Nanobody variants against a Marinoscillum AbrB family regulator

The target was an AbrB family transcriptional regulator from Marinoscillum, or possibly one domain of it.

Target sequence: MAKRLVRILPEKIADHFQGDQYLSFVSHDATVTLATPLSLKSDTLKVKNTKGHILHLPLAQLDEIWAEVKAE

Starting nanobody (VHH): QVQLVESGGGLVQAGGSLRLSCAASGRTDSAYYMGWFRQAQGKEREFVATIFWGSGSTYYTNSVKGRFTISRDDATNTVYLQMNSLKPEDTAIYYCAALDSPEDVNLTRPSDYNYWGQGTQVTVSS

This is the structural model for those sequences.
């Protein structure tokens, strides 16, 4: 079974604040951050990466947000 | 385990076109990005282009924008690099690469890619 990648629309990101799922955040400069989204304030997303570091990602700098889901 | 096999390299005149293919096999369910790097004789391997398997979003190094197009075919697990308006400075061994663990990575760094093909030579004559 292949895993699937599902796009998370920025306007739906709040639906993921309560989960423990890591999402992939792809920035315009080709940087990819793997993190759990925590909150959104002033169009800046607060996330916690796999090392426990808090990062702030402006939505304006993001290209795509992805989640991994089970295939089928 | 992902195996990558490039094809389509060769000799072409400046201004010409060439299409590279990279067929992926094995456990391809973990590849998030597939792309192309190149290495000219005596130089470090450099990023050319990469494509996100999910959305088809693409990233290119500045020197190839407008001339090269990366694309994919999900049915055959193949990535293509269409190279137009080729210049002698495009001469290099072109490597296909796949990235399956996008933690603290930059898509343009060779060391962040986990799987590599053997390479295919592209030579552009003036």
């Amino acid at each position: 079974m292949a895993k699937r990648l599902v796009r998370i629309l920025p306007e739906k990101i709040a639906d993921h604040f309560q989960g423990d799922q890591y999402l992939s955040f792809v920035s315009h400069d080709a940087t990819v951050t793997l993190a759990t989204p925590l909150s959104l304030k002033s169009d800046t997303l607060k996330v916690k990466n796999t090392k426990g570091h808090i990062l702030h990602l402006p939505l304006a700098q993001l290209d795509e947000i992805w989640a991994e889901v089970k295939a089928e | 385990q992902v195996q990558l096999v490039e094809s389509g390299g060769g000799l072409v005149q400046a201004g010409g076109s060439l299409r590279l293919s990279c067929a992926a096999s094995g456990r391809t369910d973990s590849a998030y990005y597939m792309g192309w790097f190149r290495q000219a004789q005596g130089k470090e391997r450099e990023f050319v282009a990469t494509i996100f398997w999910g959305s088809g979003s693409t990233y290119y190094t500045n020197s190839v924008k407008g001339r090269f197009t990366i694309s994919r075919d999900d049915a055959t697990n193949t990535v293509y690099l269409q190279m137009n308006s080729l210049k002698p400075e495009d001469t290099a061994i072109y490597y296909c690469a796949a990235l399956d663990s996008p933690e603290d990575v930059n898509l343009t760094r060779p060391s962040d890619y986990n799987y590599w093909g053997q390479g295919t030579q592209v030579t552009v004559s003036s």

The site on the target took in strand residues Leu5, Arg7, Ser24, Val26, Ala30 to Leu34, Glu64, Trp66 and Glu68, and loop residues Met1, Lys3, His28, Asp29, Thr50 and Lys51. Numbering is sequential along each chain and follows no antibody scheme.

Every structure and binding outcome here was computed, and none was measured. The starting nanobody, which had no reliably predicted pose, was the first working design. Each variant was built on the working design and replaced it only if predicted to bind better.

Variant 1. Ser57→Asn, in CDR2, gave no predicted gain or loss. The new amide lay against target Glu64 and hydrogen-bonded to it, but this contact brought no advantage, and Ser57 stayed.

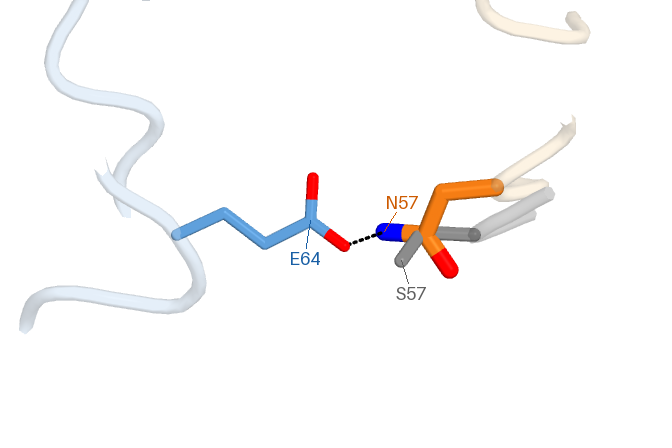
Ser57→Asn beside target Glu64, with the old side chain in gray, the new one in orange and target residues in blue. In every panel, a dashed line is a polar contact in that particular model; the discussion ignores those that don't recur across predictions.

Variant 2. Pro102→Met, in CDR3, was predicted to come out far ahead of the working design. Where there had been no dependable pose, methionine now packed against target Ser24 and Val32. A longer, flexible nonpolar side chain probably suited this strand surface, and losing proline may also have freed the loop backbone. This became the working design.

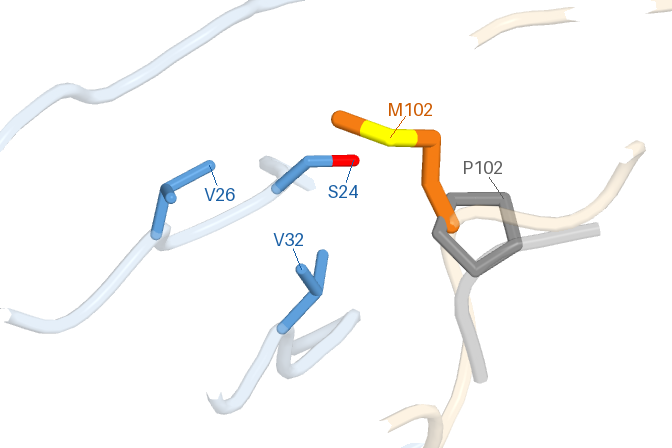
Pro102→Met with target Ser24, Val26 and Val32.

Variant 3. The predicted outcome of Val105→Leu, in CDR3, was a loss. Both residues packed on target Val32 and hydrogen-bonded to it backbone to backbone. Elsewhere, binder Ser55, Tyr59 and Met102 lost their packing on target Trp66, Val26 and Val32 respectively, while CDR1 gained contacts at the target's N-terminus. The larger leucine may have shifted how the nanobody sat.

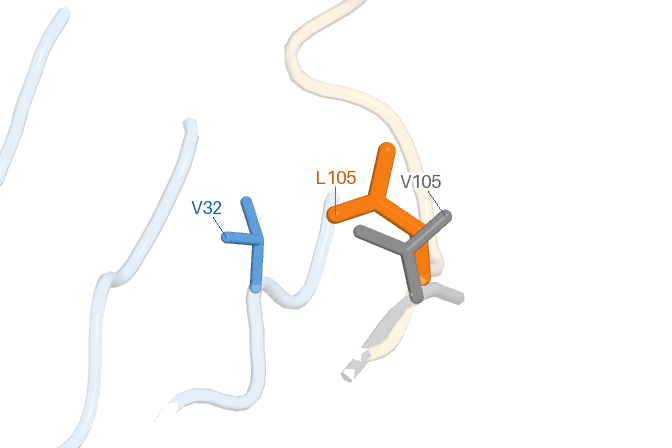
Val105→Leu with target Val32.

Variant 4. In this binder, Asp29→Ile did not alter predicted binding. The CDR1 aspartate had only grazed target Met1 and Ala2, and isoleucine found no lasting contact, so its nonpolar surface apparently went unused.

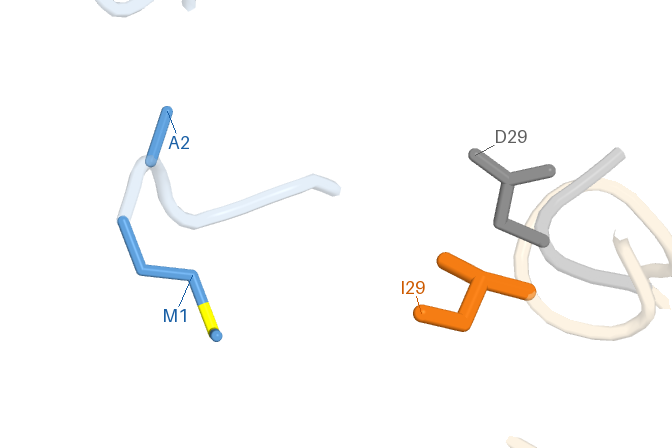
Binder Asp29→Ile near target Met1 and Ala2.

Variant 5. With Tyr32→Asp + Phe52→Tyr in place, predicted engagement was far worse. Tyr32 in CDR1 had packed on target Leu5, and Phe52 in CDR2 on target Leu5 and Trp66, but the variant had no reliable pose. A charge or a hydroxyl could each be costly against this hydrophobic patch, and their effects were not separated.

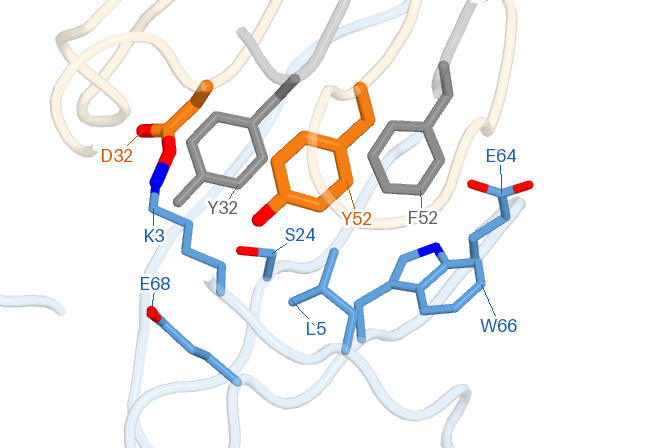
Tyr32→Asp + Phe52→Tyr with target residues including Leu5, Glu64 and Trp66.

Variant 6. In the Tyr33→Lys variant, the modelled interaction was greatly weakened, and no dependable pose remained. This CDR1 tyrosine had only brushed target Val26 and Glu64, too little to explain the loss. Its ring may have supported the neighbouring binding loops.

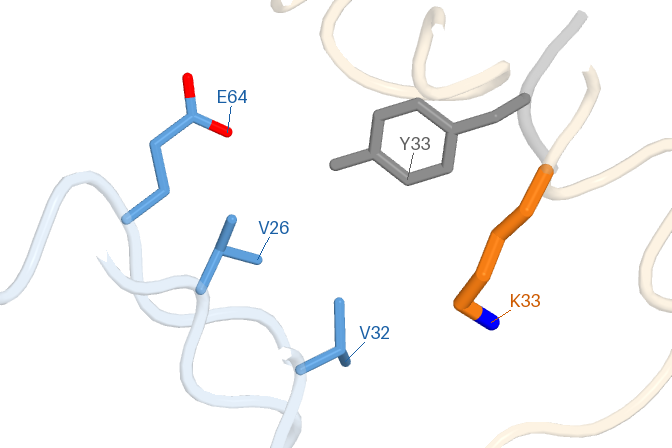
Tyr33→Lys near target Val26, Val32 and Glu64.

Variant 7. The Tyr33→Leu + Val105→Met variant was predicted to bind far worse and was dropped. Leu33 made no persistent target contact, while Met105 kept valine's backbone bond and packing with target Val32. CDR2 lost contacts with target Trp66, Glu64 and Ala30. Both positions had already proved sensitive, so either edit could have been responsible.

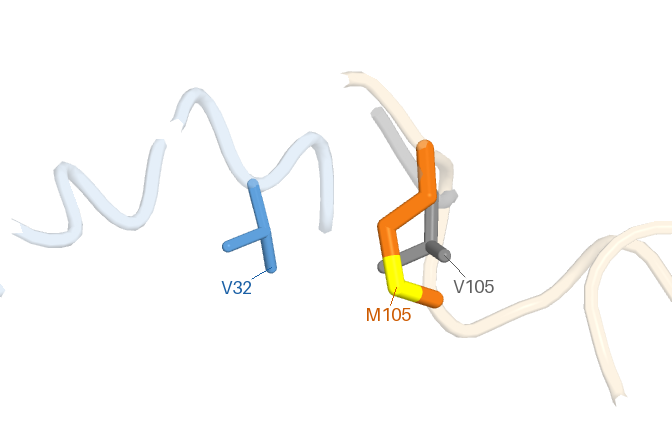
Val105→Met with target Val32.

Variant 8. Met102→Leu + Leu107→Phe, both in CDR3, was expected to come out level with the working design. Leu102 packed on target Ser24 and Val32 as methionine had, suggesting that another aliphatic side chain could serve. Phe107 kept the backbone bond and packing with target Ala30 but no longer reached target Val32. Neither edit was carried forward.

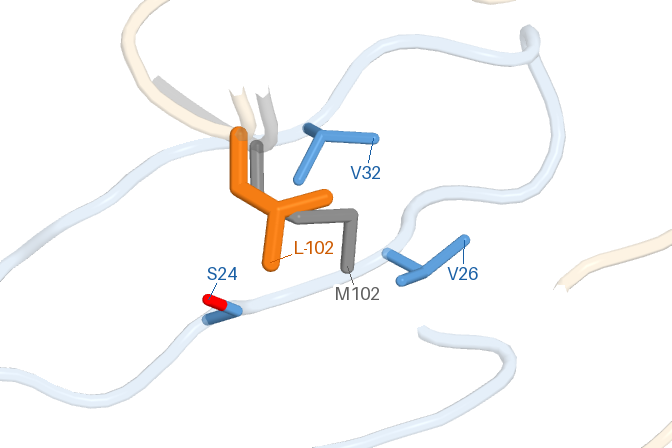
Met102→Leu with target Ser24, Val26 and Val32.

Variant 9. The computed outcome of Asp104→Asn + Asn106→Thr, in CDR3, was a loss. Neutral Asn104 kept the backbone bond to target Val32 but gave up the salt bridge to target Lys51. Asn106 had packed on target Ala30 and hydrogen-bonded to target Thr31 and the backbone of target Asp29, whereas the shorter threonine merely rested on Thr31. The missing polar contacts probably mattered, though neither edit was tried alone.

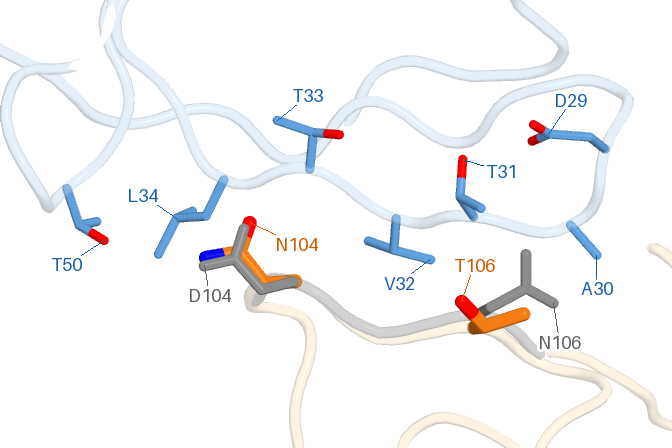
Asp104→Asn + Asn106→Thr along target Asp29 to Leu34, with target Thr50.

Variant 10. Phe52→Ile sharply reduced predicted binding. Isoleucine packed on target Val26 instead of Leu5 and Trp66. Binder Tyr32 also left target Leu5, and Met102 left target Ser24 and Val32. Being hydrophobic was apparently not enough, and branching next to the backbone may have been the wrong shape here.

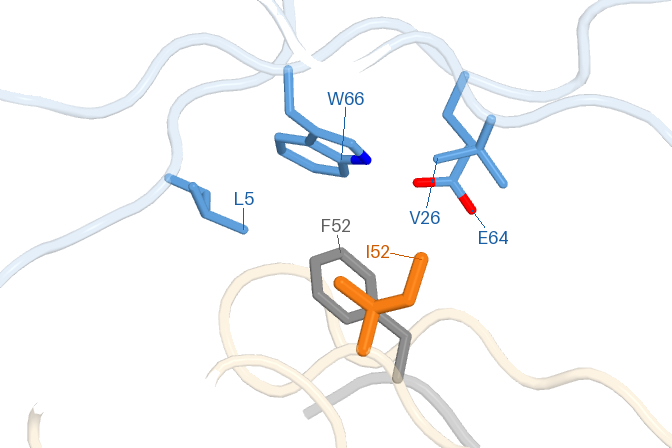
Phe52→Ile with target Leu5, Val26, Glu64 and Trp66.

Variant 11. With Tyr59→Leu + Glu103→Tyr, the target was predicted to be engaged far less well. Tyr59 in CDR2 had packed on target Val26 and Ala30 and hydrogen-bonded to target Asp63, while leucine scarcely reached Ala30. In CDR3, Tyr103 kept glutamate's packing on target Leu34 and Thr50 and added Lys51, but lacked the hydrogen bond to Thr50. Binder Asp104 lost its salt bridge too. Either edit could have contributed.

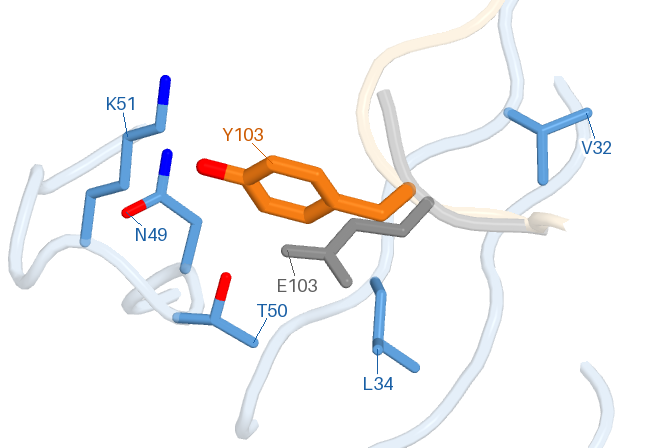
Glu103→Tyr with target residues including Leu34, Thr50 and Lys51.

Variant 12. In the Phe52→His + Glu103→Asp variant, the predicted interaction was preserved. Histidine's flat ring still packed on target Leu5 and Trp66, and the shorter acid kept its packing on target Leu34 and Thr50 and its hydrogen bond to Thr50. The salt bridge from binder Asp104 to target Lys51 disappeared, which suggested it was dispensable. The working design stayed unchanged.

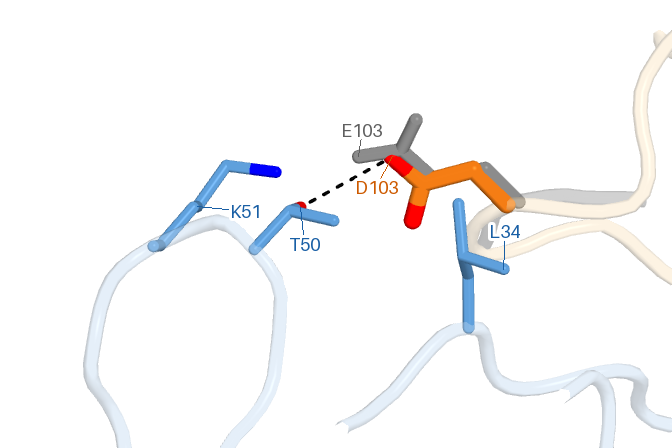
Glu103→Asp with target Leu34, Thr50 and Lys51.

Variant 13. The Asp29→Ser + Val105→Leu variant was modelled as a weaker binder and set aside. Ser29 only skimmed the target's N-terminus, as aspartate had. Leu105 again kept its contacts with target Val32, but binder Glu103 and Asp104 lost target Thr50 and Lys51. Since Val105→Leu had fared worse alone, it was the likelier cause.

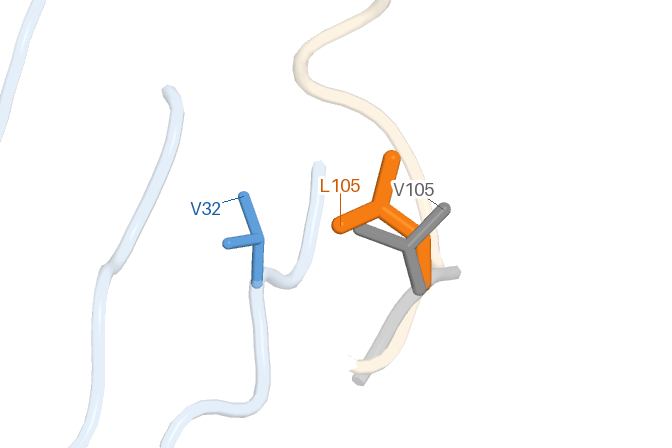
Val105→Leu with target Val32.

Variant 14. Tyr59→His + Val105→Ser was predicted to fall far behind the working design, with no trustworthy pose. Histidine may have been too short to span target Val26, Ala30 and Asp63 as tyrosine had, and serine offered little nonpolar surface to target Val32. The share of each was unknown.

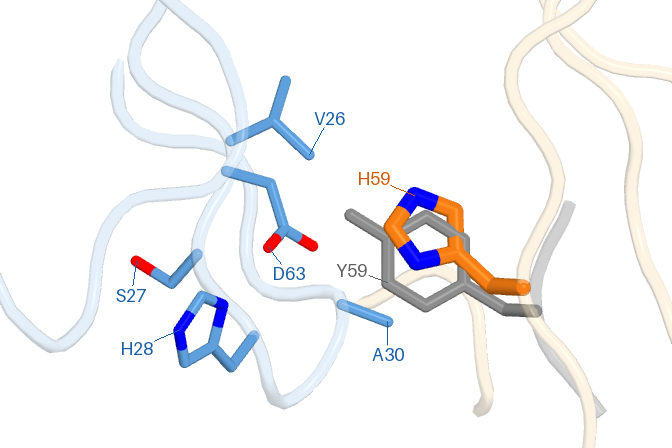
Tyr59→His with target residues including Val26, Ala30 and Asp63.

Variant 15. The predicted outcome of Asp104→Tyr + Leu107→Pro was a large loss, again without a settled pose. The old residues had formed backbone hydrogen bonds with target Val32 and Ala30 respectively. Proline has no backbone NH and could have broken this strand-like pairing, while tyrosine replaced the acid facing target Lys51 with a bulky ring. The two effects could not be told apart.

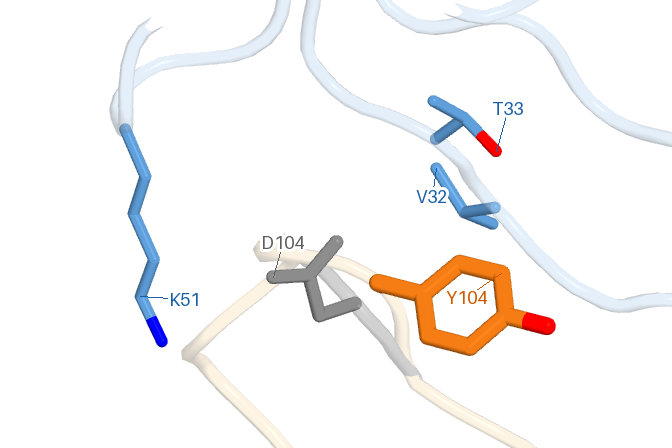
Asp104→Tyr with target Val32, Thr33 and Lys51.

Variant 16. Phe52→Leu + Gly54→Ala, both in CDR2, greatly boosted predicted binding. Leucine kept the packing on target Leu5 and Trp66 that isoleucine had lost. Gly54 had only grazed target Trp66, whereas alanine's methyl packed on target Leu5. Binder Tyr32 moved from target Leu5 to Glu68, and the backbone of binder Asp29 gained a hydrogen bond to target Lys3. The Ser55 hydrogen bond to target Glu64 and the Asp104 salt bridge were lost. The pair probably fitted the hydrophobic patch more closely, though neither edit could be credited alone. Both entered the working design.

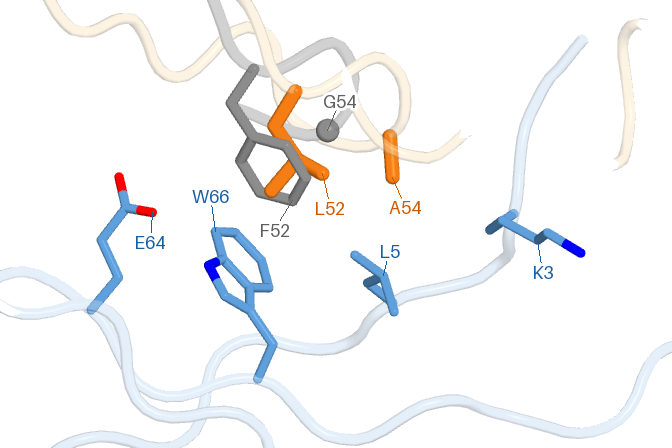
Phe52→Leu + Gly54→Ala with target Lys3, Leu5, Glu64 and Trp66.

Variant 17. With Ser30→Asp in CDR1, the target was predicted to be engaged as well as before. Both residues made only glancing contact with target Lys3, and the new charge formed no salt bridge. Ser30 stayed.

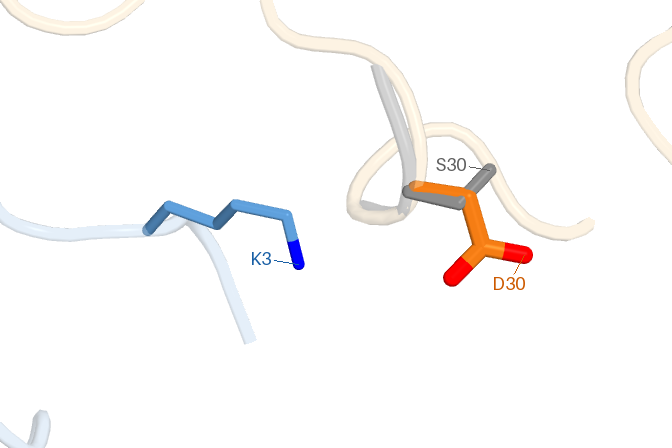
Ser30→Asp near target Lys3.

Variant 18. In the Ala54→Ile + Met102→Phe variant, the computed interaction was much weakened. Ile54 reached target Trp66 as well as Leu5. Phe102 left target Val32 and spread over target Leu5, Ser24, Leu34 and Trp66 to Glu68. Binder Leu52 lost its packing on Leu5 and Trp66, and the backbone bond to target Lys3 went too. One or both larger side chains may have crowded Leu52 out.

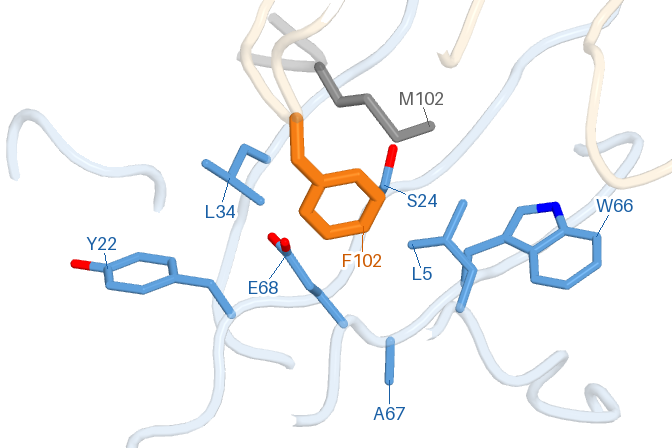
Met102→Phe with target residues including Leu5, Ser24, Leu34 and Trp66.

Variant 19. The Ser57→Trp variant was predicted to bind far worse and was not kept. Serine had hydrogen-bonded to target Glu64. Tryptophan instead packed on target Val26, Ala30, Asp63 and Glu64 and hydrogen-bonded to Asp63. However, CDR1 lost contacts with target Lys3 and Glu68, and Met102 left target Val32. The large ring probably made its own contacts by displacing the rest of the nanobody.

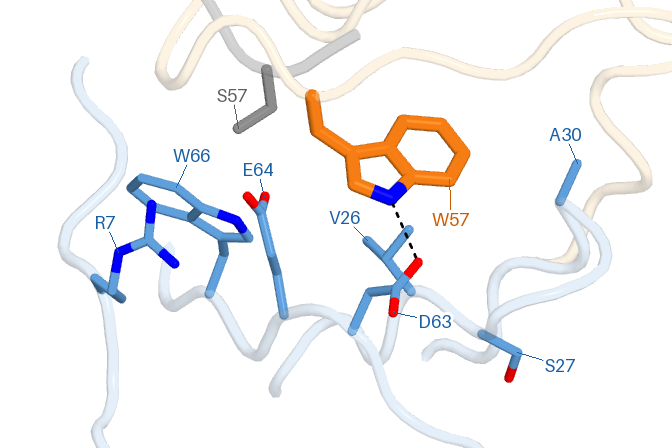
Ser57→Trp with target residues including Val26, Ala30, Asp63 and Glu64.

The best design overall was variant 16, carrying Phe52→Leu + Gly54→Ala + Pro102→Met. It was predicted to bind far better than the start, with a confidently modelled interface.

Final sequence: QVQLVESGGGLVQAGGSLRLSCAASGRTDSAYYMGWFRQAQGKEREFVATILWASGSTYYTNSVKGRFTISRDDATNTVYLQMNSLKPEDTAIYYCAALDSMEDVNLTRPSDYNYWGQGTQVTVSS

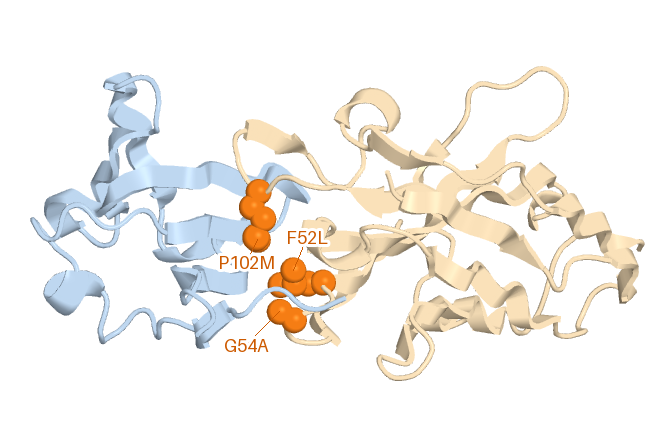
The whole final complex, with the target in pale blue, the binder in pale orange and side chains that differ from the start as orange spheres.

For this target, the predictions favored a CDR3 paired with the edge of a target strand, with backbone bonds from binder Asp104 and Val105 to target Val32 and from binder Leu107 to target Ala30. Along this loop they favored a flexible aliphatic residue at 102, an acid at 103 able to hydrogen-bond to target Thr50, valine at 105, and asparagine at 106 for target Asp29 and Thr31. The salt bridge to target Lys51 appeared optional.

On the target's Leu5 and Trp66 patch, the predictions favored modest nonpolar side chains, best seen in binder Leu52 and Ala54 together. They also favored a small polar residue at binder position 57 facing target Glu64, and keeping the tyrosines at 32, 33 and 59, though only Tyr33 was edited alone. The side chains at binder positions 29 and 30 seemed to matter little.

The predictions argued against isoleucine at 52, tryptophan at 57, lysine at 33 and leucine at 105. On the evidence of paired edits only, they also argued against proline in the paired CDR3 segment and extra bulk at 54 and 102. Added contacts around a large side chain did not pay when the rest of the interface was displaced.